# Shaping a minibinder against an Alteromonadales orphan protein

Let's begin with the surface the binder covers: a strand, the loops at either end of it, and one face of a neighbouring helix. Hydrophobic side chains lie in the middle, with charged ones around them. This patch belongs to our target, an orphan protein from Alteromonadales.

Target sequence: MQVDKNEHYDFSLKNDYGNVNFYVDNNIIVAEFSGSIDTDILSVYGKKLINTTAQFNGNPWGYISDSRKVLAATPEAELLLTKIGKKMQAANCFISAYVMTSAIAISQMSRVLNSVGRDGTKCIFSEVESAKQYVIKHLKNSQAD

Our starting minibinder, 63 residues long: ELFFLEYEVTEEEYEELKKKRPKALKMEDSDGKVYVEFTYPEEEKKEYEAGDKILKERFGIRR

Computed backbone of the complex, before any changes:
Amino acid sequence: MQVDKNEHYDFSLKNDYGNVNFYVDNNIIVAEFSGSIDTDILSVYGKKLINTTAQFNGNPWGYISDSRKVLAATPEAELLLTKIGKKMQAANCFISAYVMTSAIAISQMSRVLNSVGRDGTKCIFSEVESAKQYVIKHLKNSQAD
Amino acid sequence: ELFFLEYEVTEEEYEELKKKRPKALKMEDSDGKVYVEFTYPEEEKKEYEAGDKILKERFGIRR
Repeated sequence: MQVDKNEHYDFSLKNDYGNVNFYVDNNIIVAEFSGSIDTDILSVYGKKLINTTAQFNGNPWGYISDSRKVLAATPEAELLLTKIGKKMQAANCFISAYVMTSAIAISQMSRVLNSVGRDGTKCIFSEVESAKQYVIKHLKNSQAD
Repeated sequence: ELFFLEYEVTEEEYEELKKKRPKALKMEDSDGKVYVEFTYPEEEKKEYEAGDKILKERFGIRR
């Protein structure tokens, strides 16, 4: 499986404050966030993300968030991230990894992950390649019976 | 509960709509087609549904 930079995203969402680029590679959803992430972006993103999971037919899938360029989320956006995280769990998201550099963003995501029963210390990374290898490895293990 | 509207537009049309609706998001798909995305809560439903009919008649866009 190849998880490379791709100039052709499945979709991009943008406003004056922030941006997300989104694609699917086999059974891994990849999202690249930048700027200030508000509920306007997250509401549409969440809907499109969950609709995308239908193609997995209830089978396990992986999620990678490249959020290295994210400054912070608003408190309202942090609450919406929790709701999206619960929907991802319900759609059988088996493994997730988050790439972040801002201490504020890391603290926010850690709270979100804890609220959905995940240990943020194990799934937040400083480098994209580490996150990719982590997700690929764990998905491989889930399929190997 | 949130409701969603999506219209295929040109880049110029998106920029014009954004001037009137600053919260409008731009969506670009893998074919390079551009869309404007709107979200609205239940209490704003009548207003948005009325606008949806007008935009569909003008642009022939399906929801």

Every structure and outcome here is computed, and nothing has been measured.

At the start, binder Lys26, Glu28 and Ser30 make backbone hydrogen bonds to target Lys14, Ser12 and Asp10, pairing strand with strand. Binder Leu25 and Met27 reach between the target's strand and helix, while binder Phe4 rests on the helix. Each step makes two substitutions in the best design so far.

## 1. Glu6Trp and Leu25Ala

With Glu6Trp and Leu25Ala, the design ranks far worse than the start. Binder Glu6 originally forms a salt bridge with target Lys48, and binder Leu25 nestles against target Lys14, Asn15, Ile41 and Val44. The variant cannot be placed reliably, and losing either the charge or the hydrophobic bulk could be responsible.

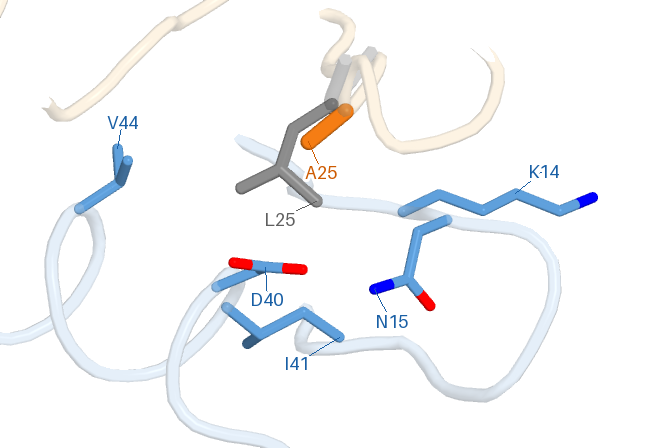
Leu25Ala is laid onto the earlier pose, with the old side chain gray, the new one orange, and target residues including Ile41 and Val44 blue. The close-ups each come from a single predicted structure, whose polar contacts are dashed; the discussion ignores those that don't recur across predictions.

## 2. Ser30Lys and Asp31Asn

Ser30Lys and Asp31Asn bring a predicted gain, and both are carried forward. Like the serine, binder Lys30 touches target Asp10 and bonds to its backbone. Binder position 31 has no lasting contact either way. A more positive loop may suit the nearby aspartate, though no salt bridge appears.

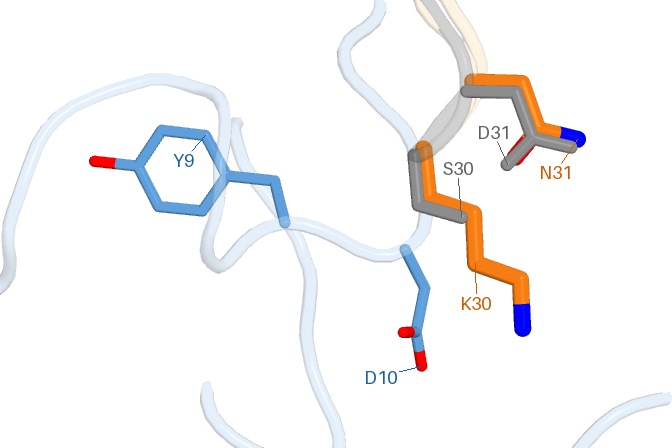
Ser30Lys and Asp31Asn appear with target Tyr9 and Asp10.

## 3. Lys26Tyr and Met27Glu

Together, Lys26Tyr and Met27Glu are predicted to weaken binding greatly. The tyrosine keeps the backbone bond to target Lys14. The glutamate takes methionine's place against target Phe11, Leu13 and Lys48, even adding a salt bridge to Lys48. That may not repay the cost of putting a charge among hydrophobic groups, but the tyrosine could also contribute.

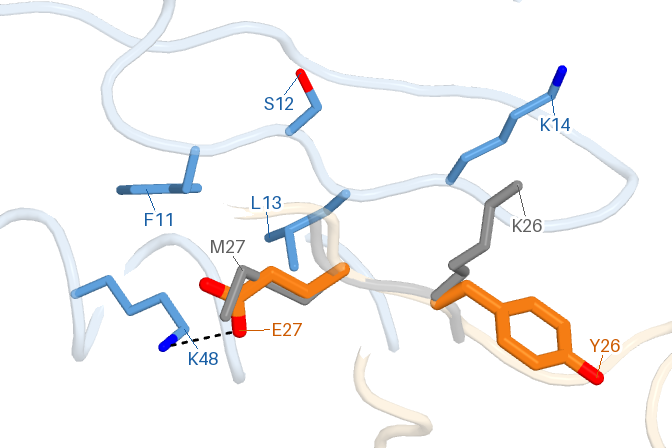
Met27Glu and Lys26Tyr are shown with target Phe11, Leu13, Lys14 and Lys48.

## 4. Leu25Lys and Glu28Arg

Leu25Lys and Glu28Arg give a large predicted loss, with no dependable model of the complex. The leucine contacts target Leu13, Ile41 and Val44, probably poor company for a charged lysine. Binder Glu28 holds target Ser12 through its backbone, which arginine could in principle also do.

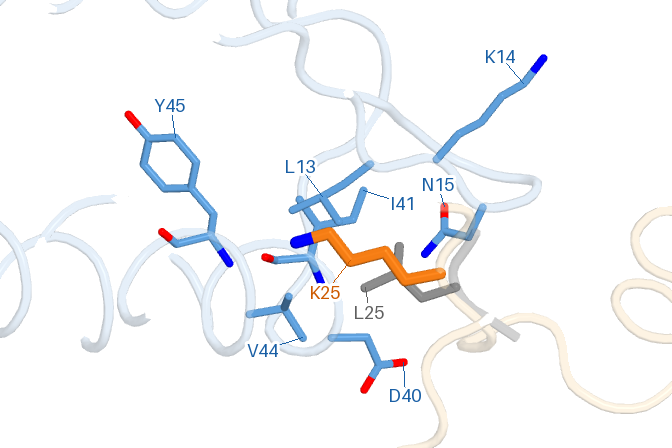
Leu25Lys is overlaid on the earlier pose, near target Leu13, Ile41 and Val44.

## 5. Glu44Asp and Gly51Leu

The design with Glu44Asp and Gly51Leu ranks better and becomes the best design so far. Neither binder position steadily touches the target, before or after. Elsewhere, binder Leu25 gains contact with target Asn15, and binder Thr39 with target Ser43. Replacing a helical glycine with leucine may steady the fold, although we cannot separate the two substitutions.

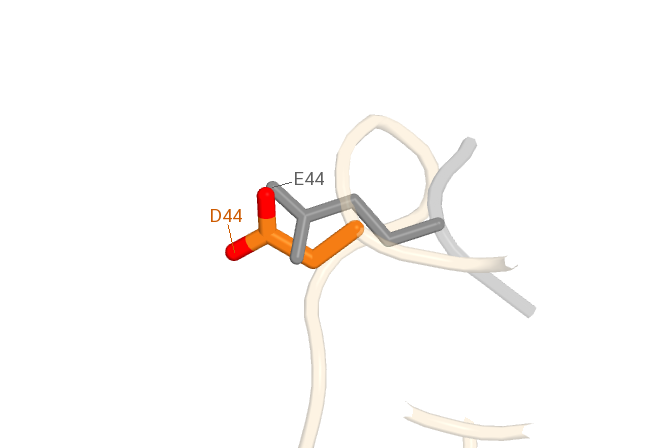
Glu44Asp is shown with the old binder laid onto the new pose and no target residue close enough to draw.

## 6. Lys18Tyr and Glu28Asp

Lys18Tyr with Glu28Asp is predicted to be strongly deleterious. Binder position 18 trades its salt bridge with target Asp16 for a hydrogen bond. Binder Asp28 keeps the backbone bond to target Ser12, but the binder shifts. The missing charge pair is a plausible cause.

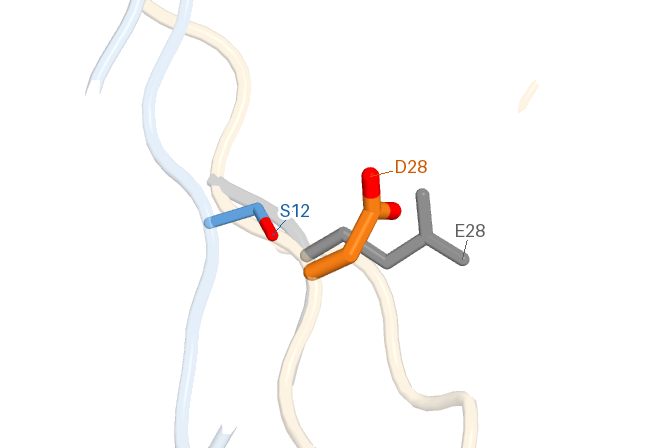
Glu28Asp is drawn beside target Ser12.

## 7. Glu37Asp and Asp52Asn

Glu37Asp and Asp52Asn leave the ranking about the same, so neither is kept. The shorter acid still reaches target Val44, and binder position 52 stays out of steady contact. Glutamate's full length seems unnecessary here.

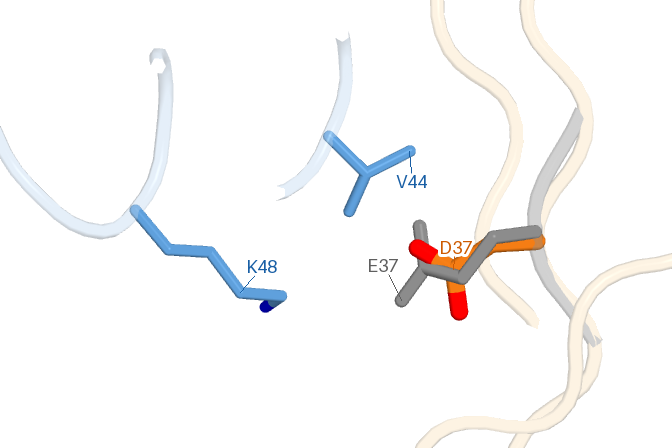
Glu37Asp appears with target Val44 and Lys48.

## 8. Thr39Ala and Glu43Lys

Thr39Ala and Glu43Lys are predicted to be neutral and are set aside. The threonine leans on target Ser43, whereas alanine only grazes Ser43 and Val44. Binder position 43 makes no stable contact in either form. New contacts from binder Lys26 to target Lys14, and binder Glu37 to target Leu13, may compensate.

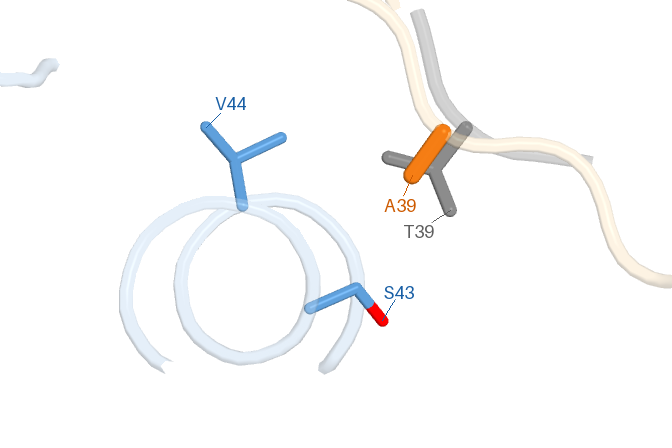
Thr39Ala is shown with target Ser43 and Val44.

## 9. Ala24His and Lys30Trp

After Ala24His and Lys30Trp, the design ranks far worse. Beforehand, the alanine just brushes target Asn15, and the lysine lies against target Asp10, bonded through the backbone. Bulky rings may fit these loops poorly, but without a trustworthy pose, that remains a guess.

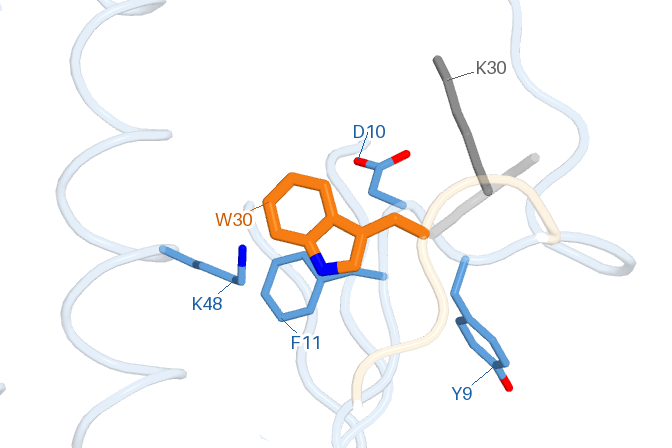
Lys30Trp is laid onto the earlier pose, with target Tyr9, Asp10, Phe11 and Lys48.

## 10. Tyr14Gln and Leu25Tyr

For Tyr14Gln and Leu25Tyr, the predicted loss is large, and the binder's placement is uncertain. Binder Tyr14 only skims target Lys14 and Asn15, while binder Leu25 is wedged between the target's strand and helix. Alanine, lysine and tyrosine there all accompany large losses, suggesting that leucine's size and hydrophobicity both matter.

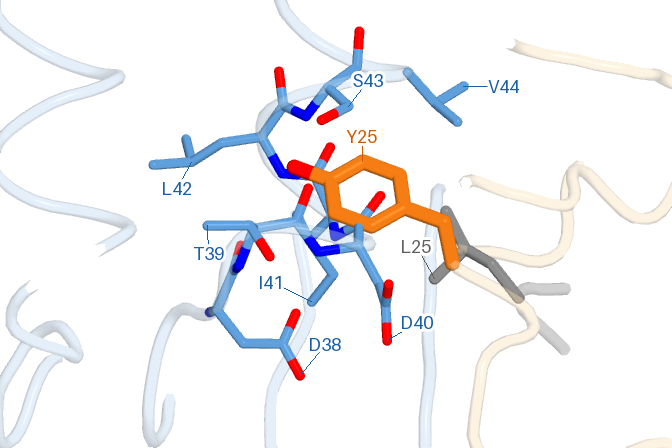
Leu25Tyr is overlaid on the earlier pose, beside target Asp40, Ile41 and Val44.

## 11. Lys26Gln and Glu37Asn

The variant carrying Lys26Gln and Glu37Asn ranks about level and is not adopted. The glutamine preserves the backbone bond to target Lys14 and adds packing against it, while the asparagine still meets target Val44. Neither original charge appears essential.

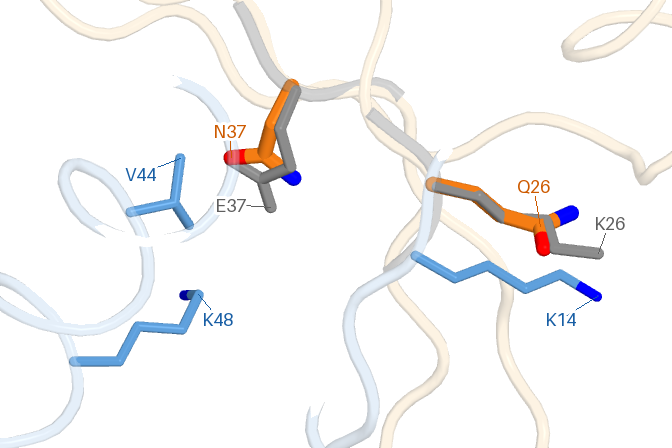
Lys26Gln and Glu37Asn appear with target Lys14, Val44 and Lys48.

## 12. Glu28Lys and Glu37Pro

Glu28Lys and Glu37Pro are predicted to weaken binding sharply. Their contacts with target Ser12 and Val44 persist, and the lysine also reaches target Asn6. Despite other new contacts, binder Phe4 and Thr39 leave target Ser43, and binder Lys18 stops resting on target Asp16. Proline lacks a backbone hydrogen-bond donor and may distort the binder's sheet.

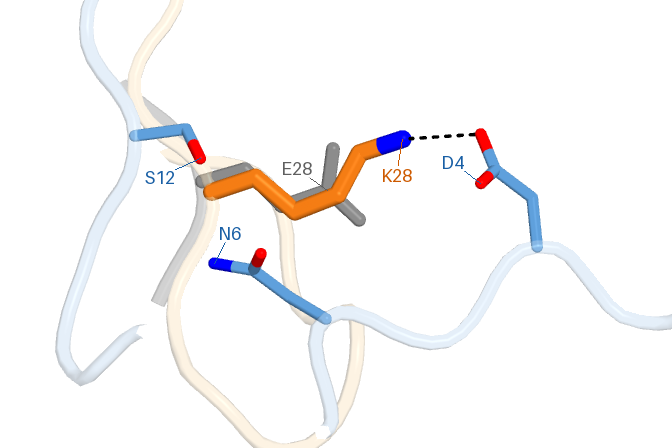
Glu28Lys is drawn with target Asp4, Asn6 and Ser12.

## 13. Lys23Tyr and Lys30Phe

Lys23Tyr plus Lys30Phe ranks far worse. In the best design so far, binder Lys23 forms a salt bridge with target Asp40, which the tyrosine hardly reaches. The phenylalanine keeps the backbone bond to target Asp10 but lies against target His8 instead. Packing against target Ser43 and Asp16 is also lost, so the pair may loosen the interface's edges.

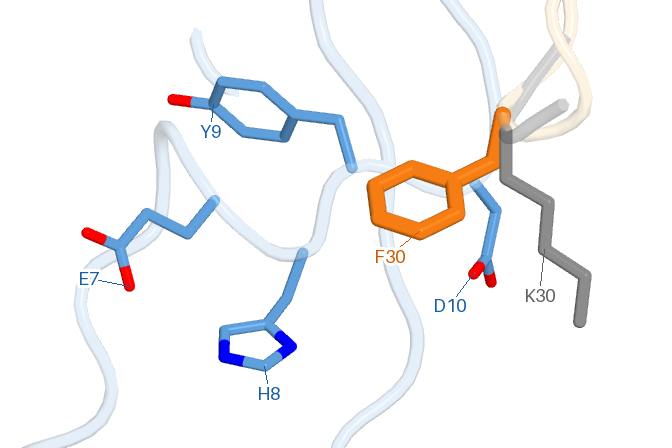
Lys30Phe is shown with target His8, Tyr9 and Asp10.

## 14. Phe4His and Glu28Val

Phe4His and Glu28Val produce a predicted loss. The phenylalanine spans target Ser43, Val44 and Lys47, while histidine retains only Lys47. Since valine preserves the backbone bond to target Ser12, the smaller, more polar ring is the likelier cause.

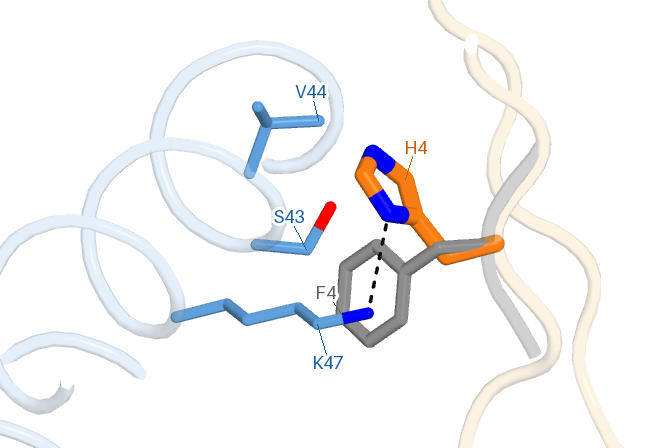
Phe4His appears beside target Ser43, Val44 and Lys47.

## 15. Ala24Gln and Lys26Gln

Combining Ala24Gln and Lys26Gln is predicted to be highly deleterious. No reliable pose tells us what becomes of the light touch on target Asn15 or the backbone bond to target Lys14. Because Lys26Gln is tolerated in step 11, suspicion falls on binder position 24, where a larger residue also accompanies the loss in step 9.

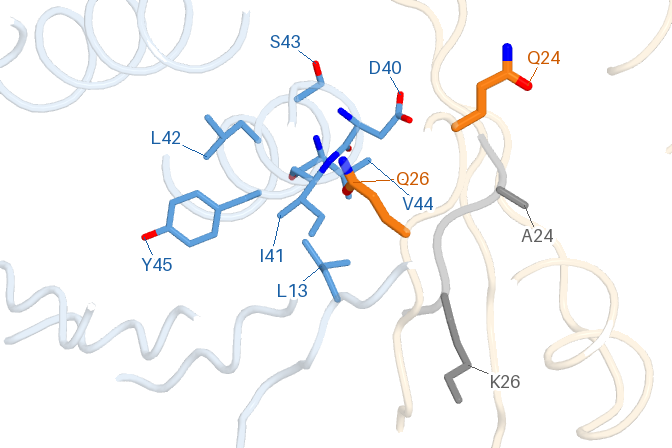
Lys26Gln and Ala24Gln are laid onto the earlier pose, with target Leu13, Asp40, Ile41 and Val44.

## 16. Lys26Tyr and Asp29Thr

With Lys26Tyr and Asp29Thr, predicted binding is much weaker. The tyrosine keeps the backbone bond to target Lys14 and leans against it, while binder position 29 still only grazes target Asp10 and Phe11. Binder Lys30 gains a salt bridge to target Asp10, but binder Lys23 loses its bridge to target Asp40. As in step 3, binder Lys18 loses packing against target Asp16, hinting that this tyrosine disturbs its surroundings.

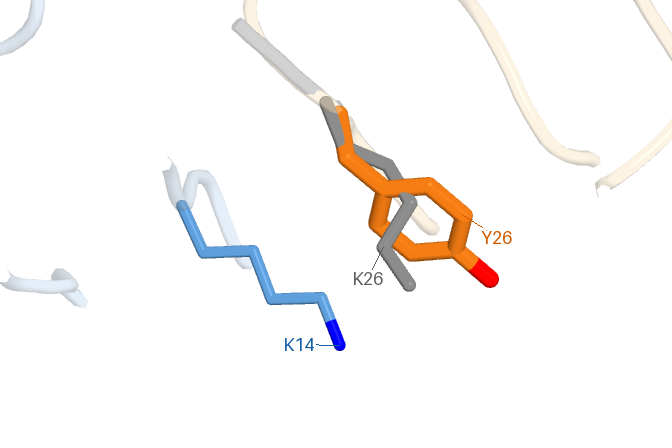
Lys26Tyr is drawn next to target Lys14.

## What this target wants

The overall best design comes from step 5 and carries Ser30Lys, Asp31Asn, Glu44Asp and Gly51Leu. It ranks far better than the start, with a confidently predicted interface.

Final sequence: ELFFLEYEVTEEEYEELKKKRPKALKMEDKNGKVYVEFTYPEEDKKEYEALDKILKERFGIRR

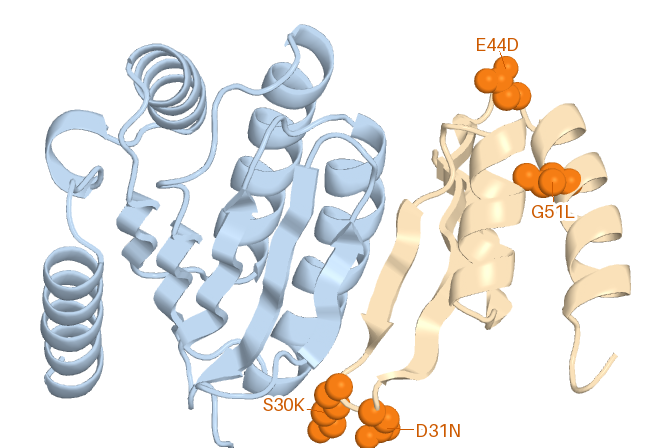
The final complex shows the target in pale blue and the binder in pale orange, with side chains that differ from the start as orange spheres.

So what do the predictions favor? Substitutions come in pairs, so our lessons about single positions are inferences. The foundation is a binder strand whose positions 26, 28 and 30 pair with the target's backbone. Beside it, the predictions favor hydrophobic binder residues: Leu25 between strand and helix, Met27 against target Phe11 and Leu13, and Phe4 across the helix.

Around that centre, they favor complementary charges, with binder Glu6, Lys18 and Lys23 facing target Lys48, Asp16 and Asp40. The gains preserve the centre while making one loop more positive and altering residues outside the interface. Binder positions 37 and 39 tolerate some smaller residues.

In the binder, the predictions argue against enlarging Ala24, charging positions 25 or 27, putting proline at 37, or placing aromatic rings at 18, 23, 26 or 30. They also favor keeping Glu28, since every variant replacing it ranks worse, although its backbone contact does not explain why.